Side-chain swaps in a nanobody against a Streptomyces monooxygenase

The target is an antibiotic biosynthesis monooxygenase from Streptomyces.

Target sequence: MYALHALVRIAPESRAAFVEAASACVARTRDEPGCLDYSCTEDISEPGLFHFVEFWQDVDAFNSHTASPHYTAFTAALADETRIRRAGRGGATFIEGRVLSAEDRAELGLGGKPAAKS

Starting nanobody, numbered sequentially along the chain: QVQLVESGGGLVQAGGSLRLSCTASGRTSSILNMAWFRQAPGKEREFLATVNWNGGITYYMDSVKGRFTISRDKGKNTVYLQMDSLKPEDTAVYYCTAPSRDDLFLAYWGQGTQVTVSS

Here is the predicted structure of the unmutated complex.
Amino acid sequence: MYALHALVRIAPESRAAFVEAASACVARTRDEPGCLDYSCTEDISEPGLFHFVEFWQDVDAFNSHTASPHYTAFTAALADETRIRRAGRGGATFIEGRVLSAEDRAELGLGGKPAAKS
Amino acid sequence: QVQLVESGGGLVQAGGSLRLSCTASGRTSSILNMAWFRQAPGKEREFLATVNWNGGITYYMDSVKGRFTISRDKGKNTVYLQMDSLKPEDTAVYYCTAPSRDDLFLAYWGQGTQVTVSS
Repeated sequence: MYALHALVRIAPESRAAFVEAASACVARTRDEPGCLDYSCTEDISEPGLFHFVEFWQDVDAFNSHTASPHYTAFTAALADETRIRRAGRGGATFIEGRVLSAEDRAELGLGGKPAAKS
Repeated sequence: QVQLVESGGGLVQAGGSLRLSCTASGRTSSILNMAWFRQAPGKEREFLATVNWNGGITYYMDSVKGRFTISRDKGKNTVYLQMDSLKPEDTAVYYCTAPSRDDLFLAYWGQGTQVTVSS
């Protein structure tokens, strides 16, 4: 499983245009065969800061997503400041891992929902 | 950092063909995909095509599908745009881009290469 957390900061005057473009991307992305989960949320503590939380079957599914028309159209819209003005730096964190099995959970002394190994 | 340099632009007659190249240098191991855009005077940048760097998966906008072909040579860190059946409305500055794994919403851009299609 391949997980991604991405951040983008959007200028107040561009918020509506961003939400429209991002909504189109989210809707199309959720139909991709290798997409396990995909969301875009605004940070309640920082207006204009948007979080993308993504779970992909594997890195190949993510690479196919980055070649898709909806992904590329969205990144093009973000690149064109005449359409959507950004307000600072973004970021991305990539995690490769797995959901813990019942055996993994037993090894860690866990009886409930999955947890990360450490 | 990644640096992108386009080449292969020029003047061509309608119905003609042209092949653009874009060579990446620097931290090229971080490239997820590469894409071609164009911008005509007074218009927004227009996405044309993209190729996934590792898998070679391609996507084309309808306006160029069947006429333009994107490809890449990983050994040369180069992406190509073969443009066939060119029309005067294809006249623009052509740019290559590479979104990075460190910031998926920040595109690295080349400086562009002019393509002029005369009737």

Every gain or loss described here, like every structure, is a computational estimate and not a measurement.

The first mutant combines p.Tyr59Asp and p.Asp102Asn. Binder Tyr59, in CDR2, rests on target Ser68 and Pro69, while Asp102, in CDR3, grazes target Gly91 and Ala92. With these swaps, the predicted association seems to deteriorate, and the starting design remains the incumbent. No reliable pose emerges, but a short carboxylate may be a poor substitute for a ring lying against proline.

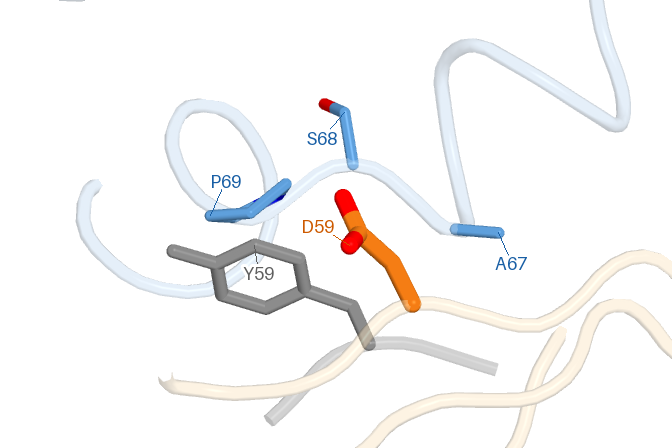
The p.Tyr59Asp swap, with the old side chain in gray, the new one in orange, and target Ala67, Ser68 and Pro69 in blue. The close-ups each come from a single predicted structure, whose polar contacts are dashed; the text follows the consensus of the predictions, so the two can differ.

The next mutant alters CDR3 with p.Pro99His and p.Ala107Phe. Binder Pro99 only brushes target Tyr71, and Ala107 has no consistent partner. Predicted binding improves, and both swaps are carried forward. His99 lies against and hydrogen bonds to target Tyr71, Phe107 covers target Thr75, Leu78 and Ala79, and CDR2 gains contacts with target Thr66, Ala67 and Thr72. Both larger side chains plausibly fill space along the target's helical surface, though their contributions cannot be separated.

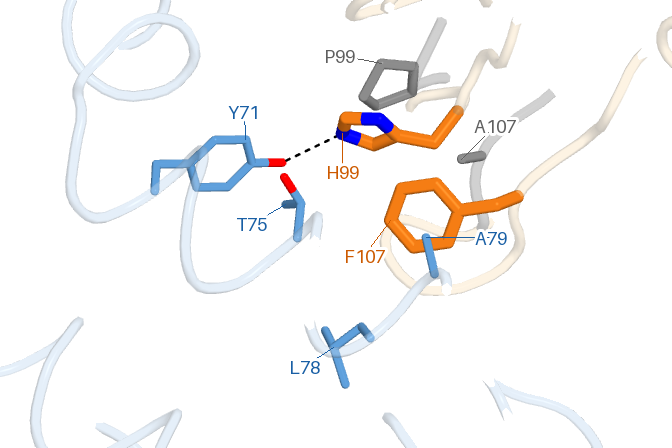
The p.Ala107Phe and p.Pro99His swaps beside target Tyr71, Thr75, Leu78 and Ala79.

The swaps p.Tyr59Leu and p.Phe107Ala remove the binder rings that meet target Pro69 and Thr72, and target Thr75, Leu78 and Ala79, respectively. This form is predicted to grip the target far less tightly than the incumbent. It cannot be placed with confidence, so lost aromatic packing is only a likely explanation.

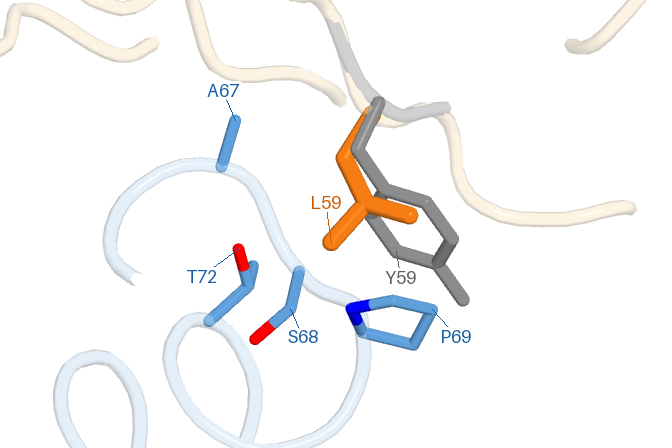
The p.Tyr59Leu swap, laid onto the earlier pose, with target Ala67, Ser68, Pro69 and Thr72.

Another mutant pairs p.Gly55Val with p.Arg101Leu. Gly55, in CDR2, makes no lasting contact, and Arg101, in CDR3, leans on target Phe94. Against the target, this form is computed to perform better than the incumbent, which it replaces. Leu101 reaches target Phe62 as well as Phe94, Val55 skims target Asn63, and binder His99 adds contact with target Thr75. Leucine probably suits these aromatic neighbors better than a charged arginine does, although the valine may also contribute.

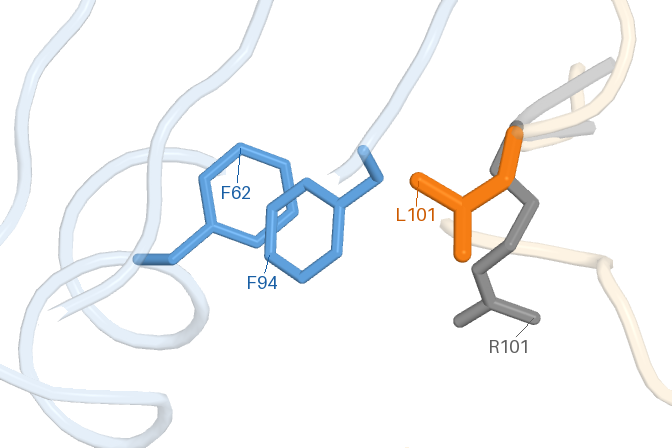
The p.Arg101Leu swap with target Phe62 and Phe94.

In CDR3, p.Asp103Gly changes a residue lying on target Gly90 and Gly91, and p.Phe107Ile changes the ring over target Thr75, Leu78 and Ala79. Relative to the incumbent, the pair makes the modelled interaction much weaker. No dependable pose results. Glycine may loosen the loop, and branched isoleucine may cover the helix less well than a flat ring.

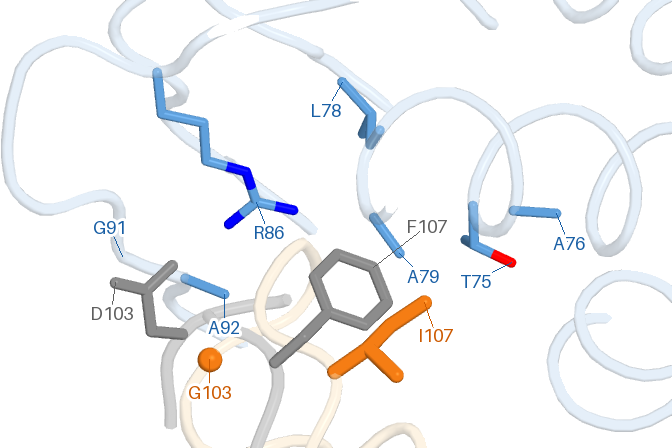
The p.Phe107Ile and p.Asp103Gly swaps among target residues including Thr75, Leu78, Ala79 and Gly91.

The following mutant carries p.Val55Thr, where the binder lightly touches target Asn63, and p.Phe107Gly, where it covers target Thr75, Leu78 and Ala79. If these swaps are made, binding is expected to be far poorer. Thr55 keeps the light touch, but Gly107 merely grazes target Arg86, while binder His99 and Phe105 lose their packing against target Tyr71 and Leu7, respectively. The missing ring seems the likelier cause.

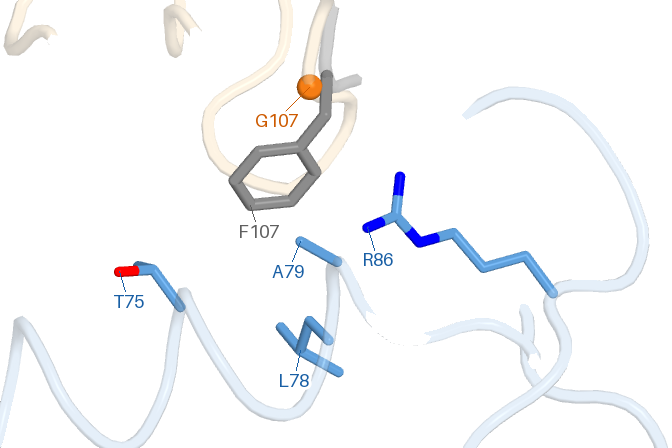
The p.Phe107Gly swap near target Thr75, Leu78, Ala79 and Arg86.

Next come p.Asn52Thr and p.His99Val. Binder Asn52, in CDR2, hydrogen bonds to target Thr66 and rests on Ala67, while binder His99 meets target Tyr71 and Thr75. With both swaps, the predicted association seems to deteriorate sharply. The complex has no trustworthy pose, but these short, branched side chains may fail to reach the former partners.

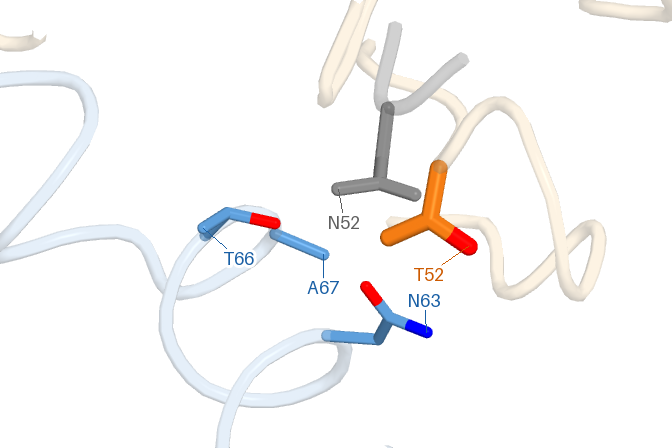
The p.Asn52Thr swap beside target Asn63, Thr66 and Ala67.

The swaps p.Leu104Arg and p.Phe105Tyr change adjacent CDR3 residues. Leu104 contacts target Leu4 and Ala92, and Phe105 sits among target Ala6, Leu7, Val8, Phe52, Phe74 and Leu78. Predicted binding worsens greatly. The pose shifts, leaving Arg104 just touching target Gly90 and Gly91 and Tyr105 against target Arg89, and binder Asn33 loses its hydrogen bond to the target Thr66 backbone. This nonpolar pocket between strands and helix probably offers little compensation for burying a charge or a hydroxyl.

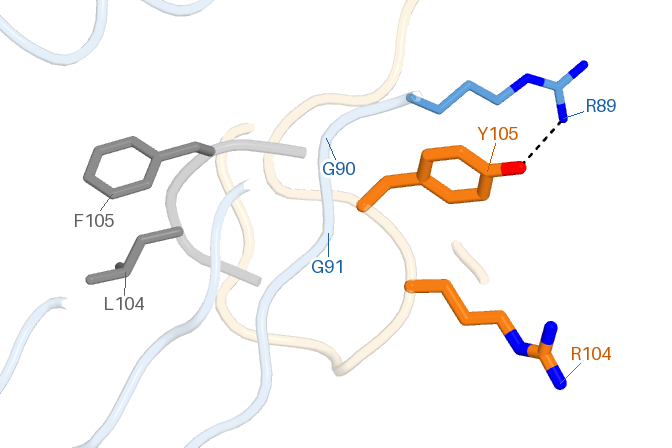
The p.Phe105Tyr and p.Leu104Arg swaps, with the old binder laid onto the new pose, near target Arg89, Gly90 and Gly91.

A further mutant joins p.Asn54Leu, at a CDR2 residue that brushes target Asn63, to p.Phe107Tyr, over target Thr75, Leu78 and Ala79. This form is modelled as gripping the target much less tightly. Leu54 remains peripheral, while Tyr107 hydrogen bonds to target Thr75 and still meets Ala79, but no longer Leu78. The hydroxyl may draw the ring off its nonpolar seat, so a new hydrogen bond need not be a net gain.

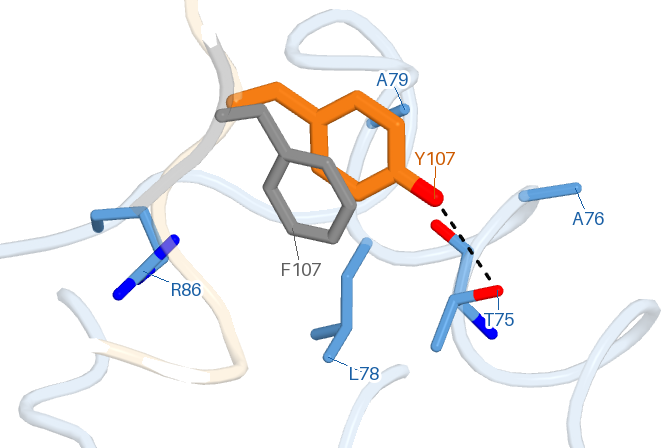
The p.Phe107Tyr swap with target Thr75, Ala76, Leu78, Ala79 and Arg86.

With p.Asn52Leu and p.Phe105Leu, leucines replace the binder amide bonded to target Thr66 and the binder ring near target Val8, Phe52 and Phe74. Against the target, this form is predicted to perform far worse than the incumbent. Its placement is uncertain, but a leucine side chain cannot hydrogen bond at position 52 and may underfill the pocket at 105.

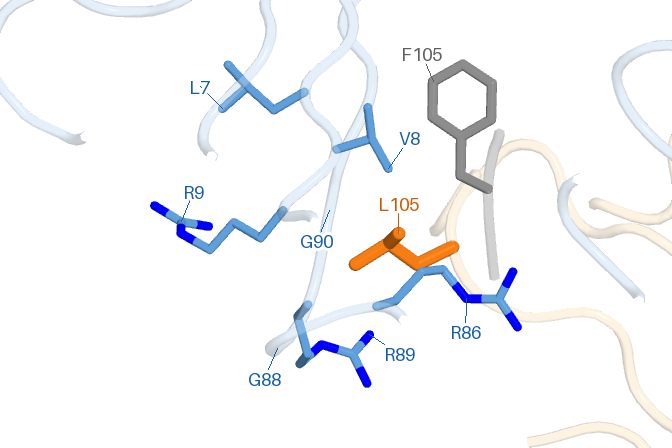
The p.Phe105Leu swap among target residues including Leu7, Val8, Arg86 and Arg89.

The next pair is p.His99Leu and p.Leu106Tyr. Binder His99 lies against target Tyr71 and Thr75, whereas Leu106, also in CDR3, has no stable contact. Relative to the incumbent, these swaps make the computed interaction weaker. Leu99 keeps the same partners, and Tyr106 skims target Thr75 and Ala79. However, binder Leu101 leaves target Phe62, and binder Phe105 trades target Leu7 and Phe52 for Arg86, suggesting that the cost arises elsewhere in the loop.

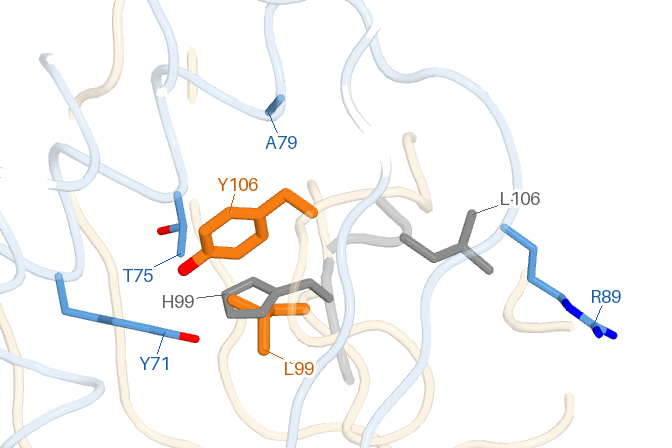
The p.His99Leu and p.Leu106Tyr swaps near target Tyr71, Thr75, Ala79 and Arg89.

The swap p.Leu104Pro changes the binder's contact with target Leu4 and Ala92, and the accompanying p.Phe107Ala shortens the side chain on target Thr75, Leu78 and Ala79. If both are made, binding is expected to be poorer. Pro104 retains only target Ala92, Ala107 finds no regular partner, and binder Leu101 loses target Phe62. Reduced nonpolar coverage is the probable reason.

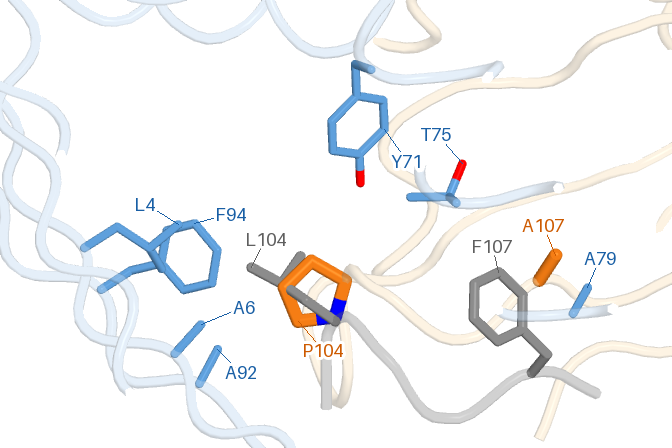
The p.Leu104Pro and p.Phe107Ala swaps among target residues including Leu4, Thr75, Ala79 and Ala92.

In CDR2, p.Thr50Asn is combined with p.Val55Thr. Binder Thr50 rests on target Thr72, and Val55 grazes target Asn63. With these swaps, the predicted association seems to improve greatly, and this mutant becomes the incumbent. Asn50 stays on target Thr72, and Thr55 settles against target Asn63. Binder Glu44 gains a salt bridge with target Arg83, and binder Asn52 and Trp109 hydrogen bond to the backbones of target Thr66 and Ala79, respectively, although His99 loses target Thr75. These scattered changes suggest a better seating of the whole binder. Since p.Val55Thr also appears in a poor mutant and p.Thr50Asn is never tested alone, neither can take sole credit.

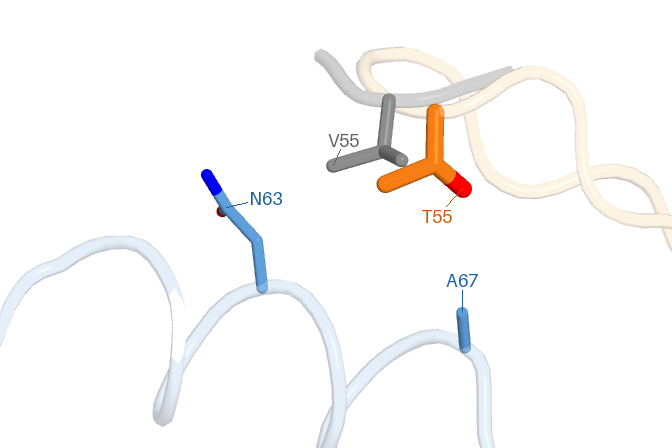
The p.Val55Thr swap beside target Asn63 and Ala67.

The swaps p.His99Phe and p.Leu101Thr alter binder residues lying against target Tyr71 and Phe62, respectively. Predicted binding worsens markedly. No credible pose is available, but phenylalanine lacks histidine's polar nitrogens and threonine offers less nonpolar surface than leucine, and either difference could matter.

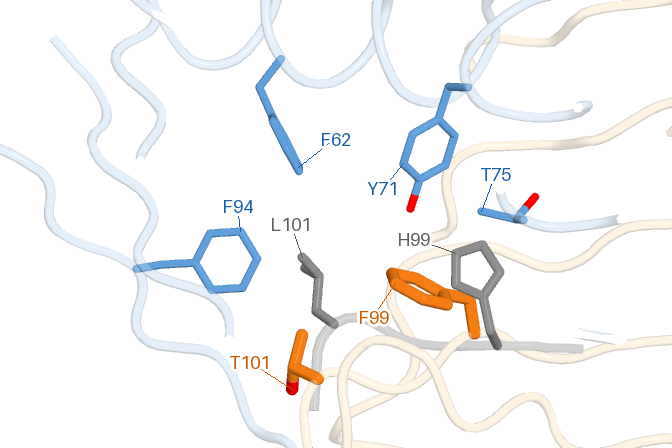
The p.Leu101Thr and p.His99Phe swaps with target Phe62, Tyr71, Thr75 and Phe94.

Another mutant carries p.Ile57Phe, at a CDR2 residue resting on target Ala67, and p.Phe107Leu, over target Thr75, Leu78 and Ala79. This form is predicted to grip the target far less tightly. Its pose is unresolved, leaving crowding at position 57 and poorer helix coverage at 107 as conjectures.

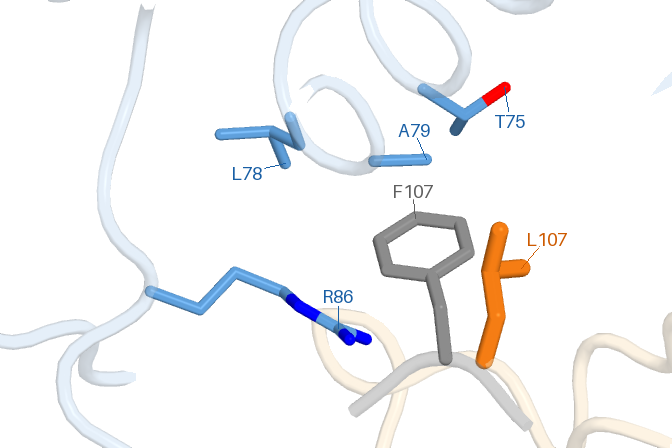
The p.Phe107Leu swap near target Thr75, Leu78, Ala79 and Arg86.

The pair p.Asn50Pro and p.His99Ser changes the binder's contacts with target Thr72 and Tyr71, respectively. Against the target, this form is computed to perform far worse than the incumbent. Pro50 still meets target Thr72, but Ser99 makes no sustained contact. Binder Leu32 gains target Thr66, while binder Asn33 and Trp109 lose their hydrogen bonds to the target backbone. Serine is probably too short, and proline may distort the base of CDR2.

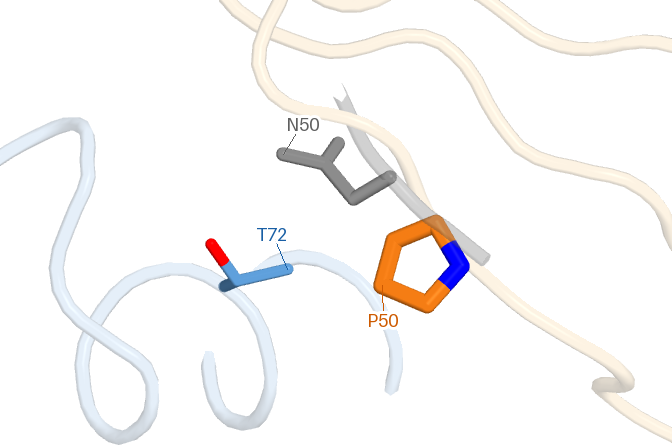
The p.Asn50Pro swap beside target Thr72.

The next mutant combines p.Asn33Leu and p.Phe105Ile. Asn33, in CDR1, hydrogen bonds to the target Thr66 backbone. Binder Phe105 sits among target Val8, Phe52, Phe74 and Leu78, with its backbone bonded to target Arg86. Relative to the incumbent, the swaps make the predicted interaction far weaker. Leu33 rests on target Tyr71 instead, Ile105 only brushes target Gly90, and binder Leu104 leaves target Leu4 and Ala92 for Arg89. The loop appears to withdraw from the pocket, which new contacts by binder His99 and Leu101 do not seem to offset.

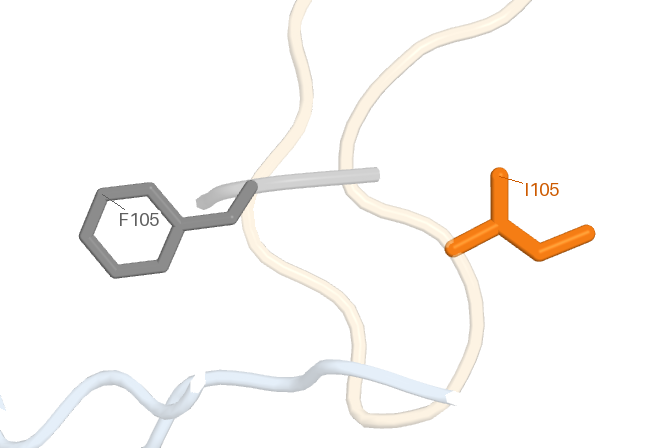
The p.Phe105Ile swap, with the old binder laid onto the new pose and no target residue close enough to draw.

The best design overall carries p.Thr50Asn, p.Gly55Thr, p.Pro99His, p.Arg101Leu and p.Ala107Phe. It has a confidently modelled interface and is predicted to bind far better than the starting nanobody.

Final sequence: QVQLVESGGGLVQAGGSLRLSCTASGRTSSILNMAWFRQAPGKEREFLANVNWNTGITYYMDSVKGRFTISRDKGKNTVYLQMDSLKPEDTAVYYCTAHSLDDLFLFYWGQGTQVTVSS

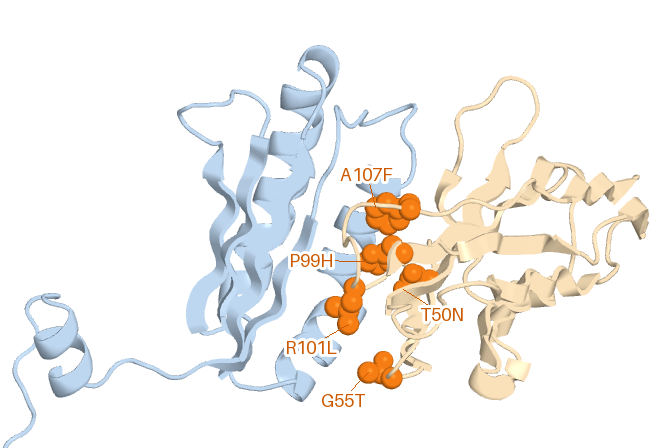
The final complex, with the target in pale blue, the binder in pale orange and side chains that differ from the start as orange spheres.

Because every mutant carries two swaps, preferences at single positions remain inferences. The predictions favor a CDR3 that fits nonpolar side chains against the target's strands and helices. Binder Phe105 occupies the pocket of target Val8, Phe52, Phe74 and Leu78, and binder Phe107 covers target Thr75, Leu78 and Ala79. Leucine suits position 101, against target Phe62, and position 104, against target Leu4 and Ala92. Beside target Tyr71, the compact polar ring of histidine is favored at position 99.

Around this core, the predictions favor polar binder residues: Asn33 and Asn52 hydrogen bonding to target Thr66, Asn50 on target Thr72, and Thr55 on target Asn63. Binder Ile57 and Tyr59 add packing against target Ala67 and Pro69. The framework also takes part, although no swap tests it, with Phe37, Phe47 and Trp109 on the helical surface and Glu44 and Arg45 engaging target Arg83.

The predictions disfavor every mutant that replaces binder Phe105 or Phe107, even with tyrosine, leucine or isoleucine, which suggests that shape matters as well as hydrophobicity. They also argue against losing the rings at binder positions 59 and 99, exchanging the amides at 33 and 52 for leucine, and placing a charge or a proline at 104.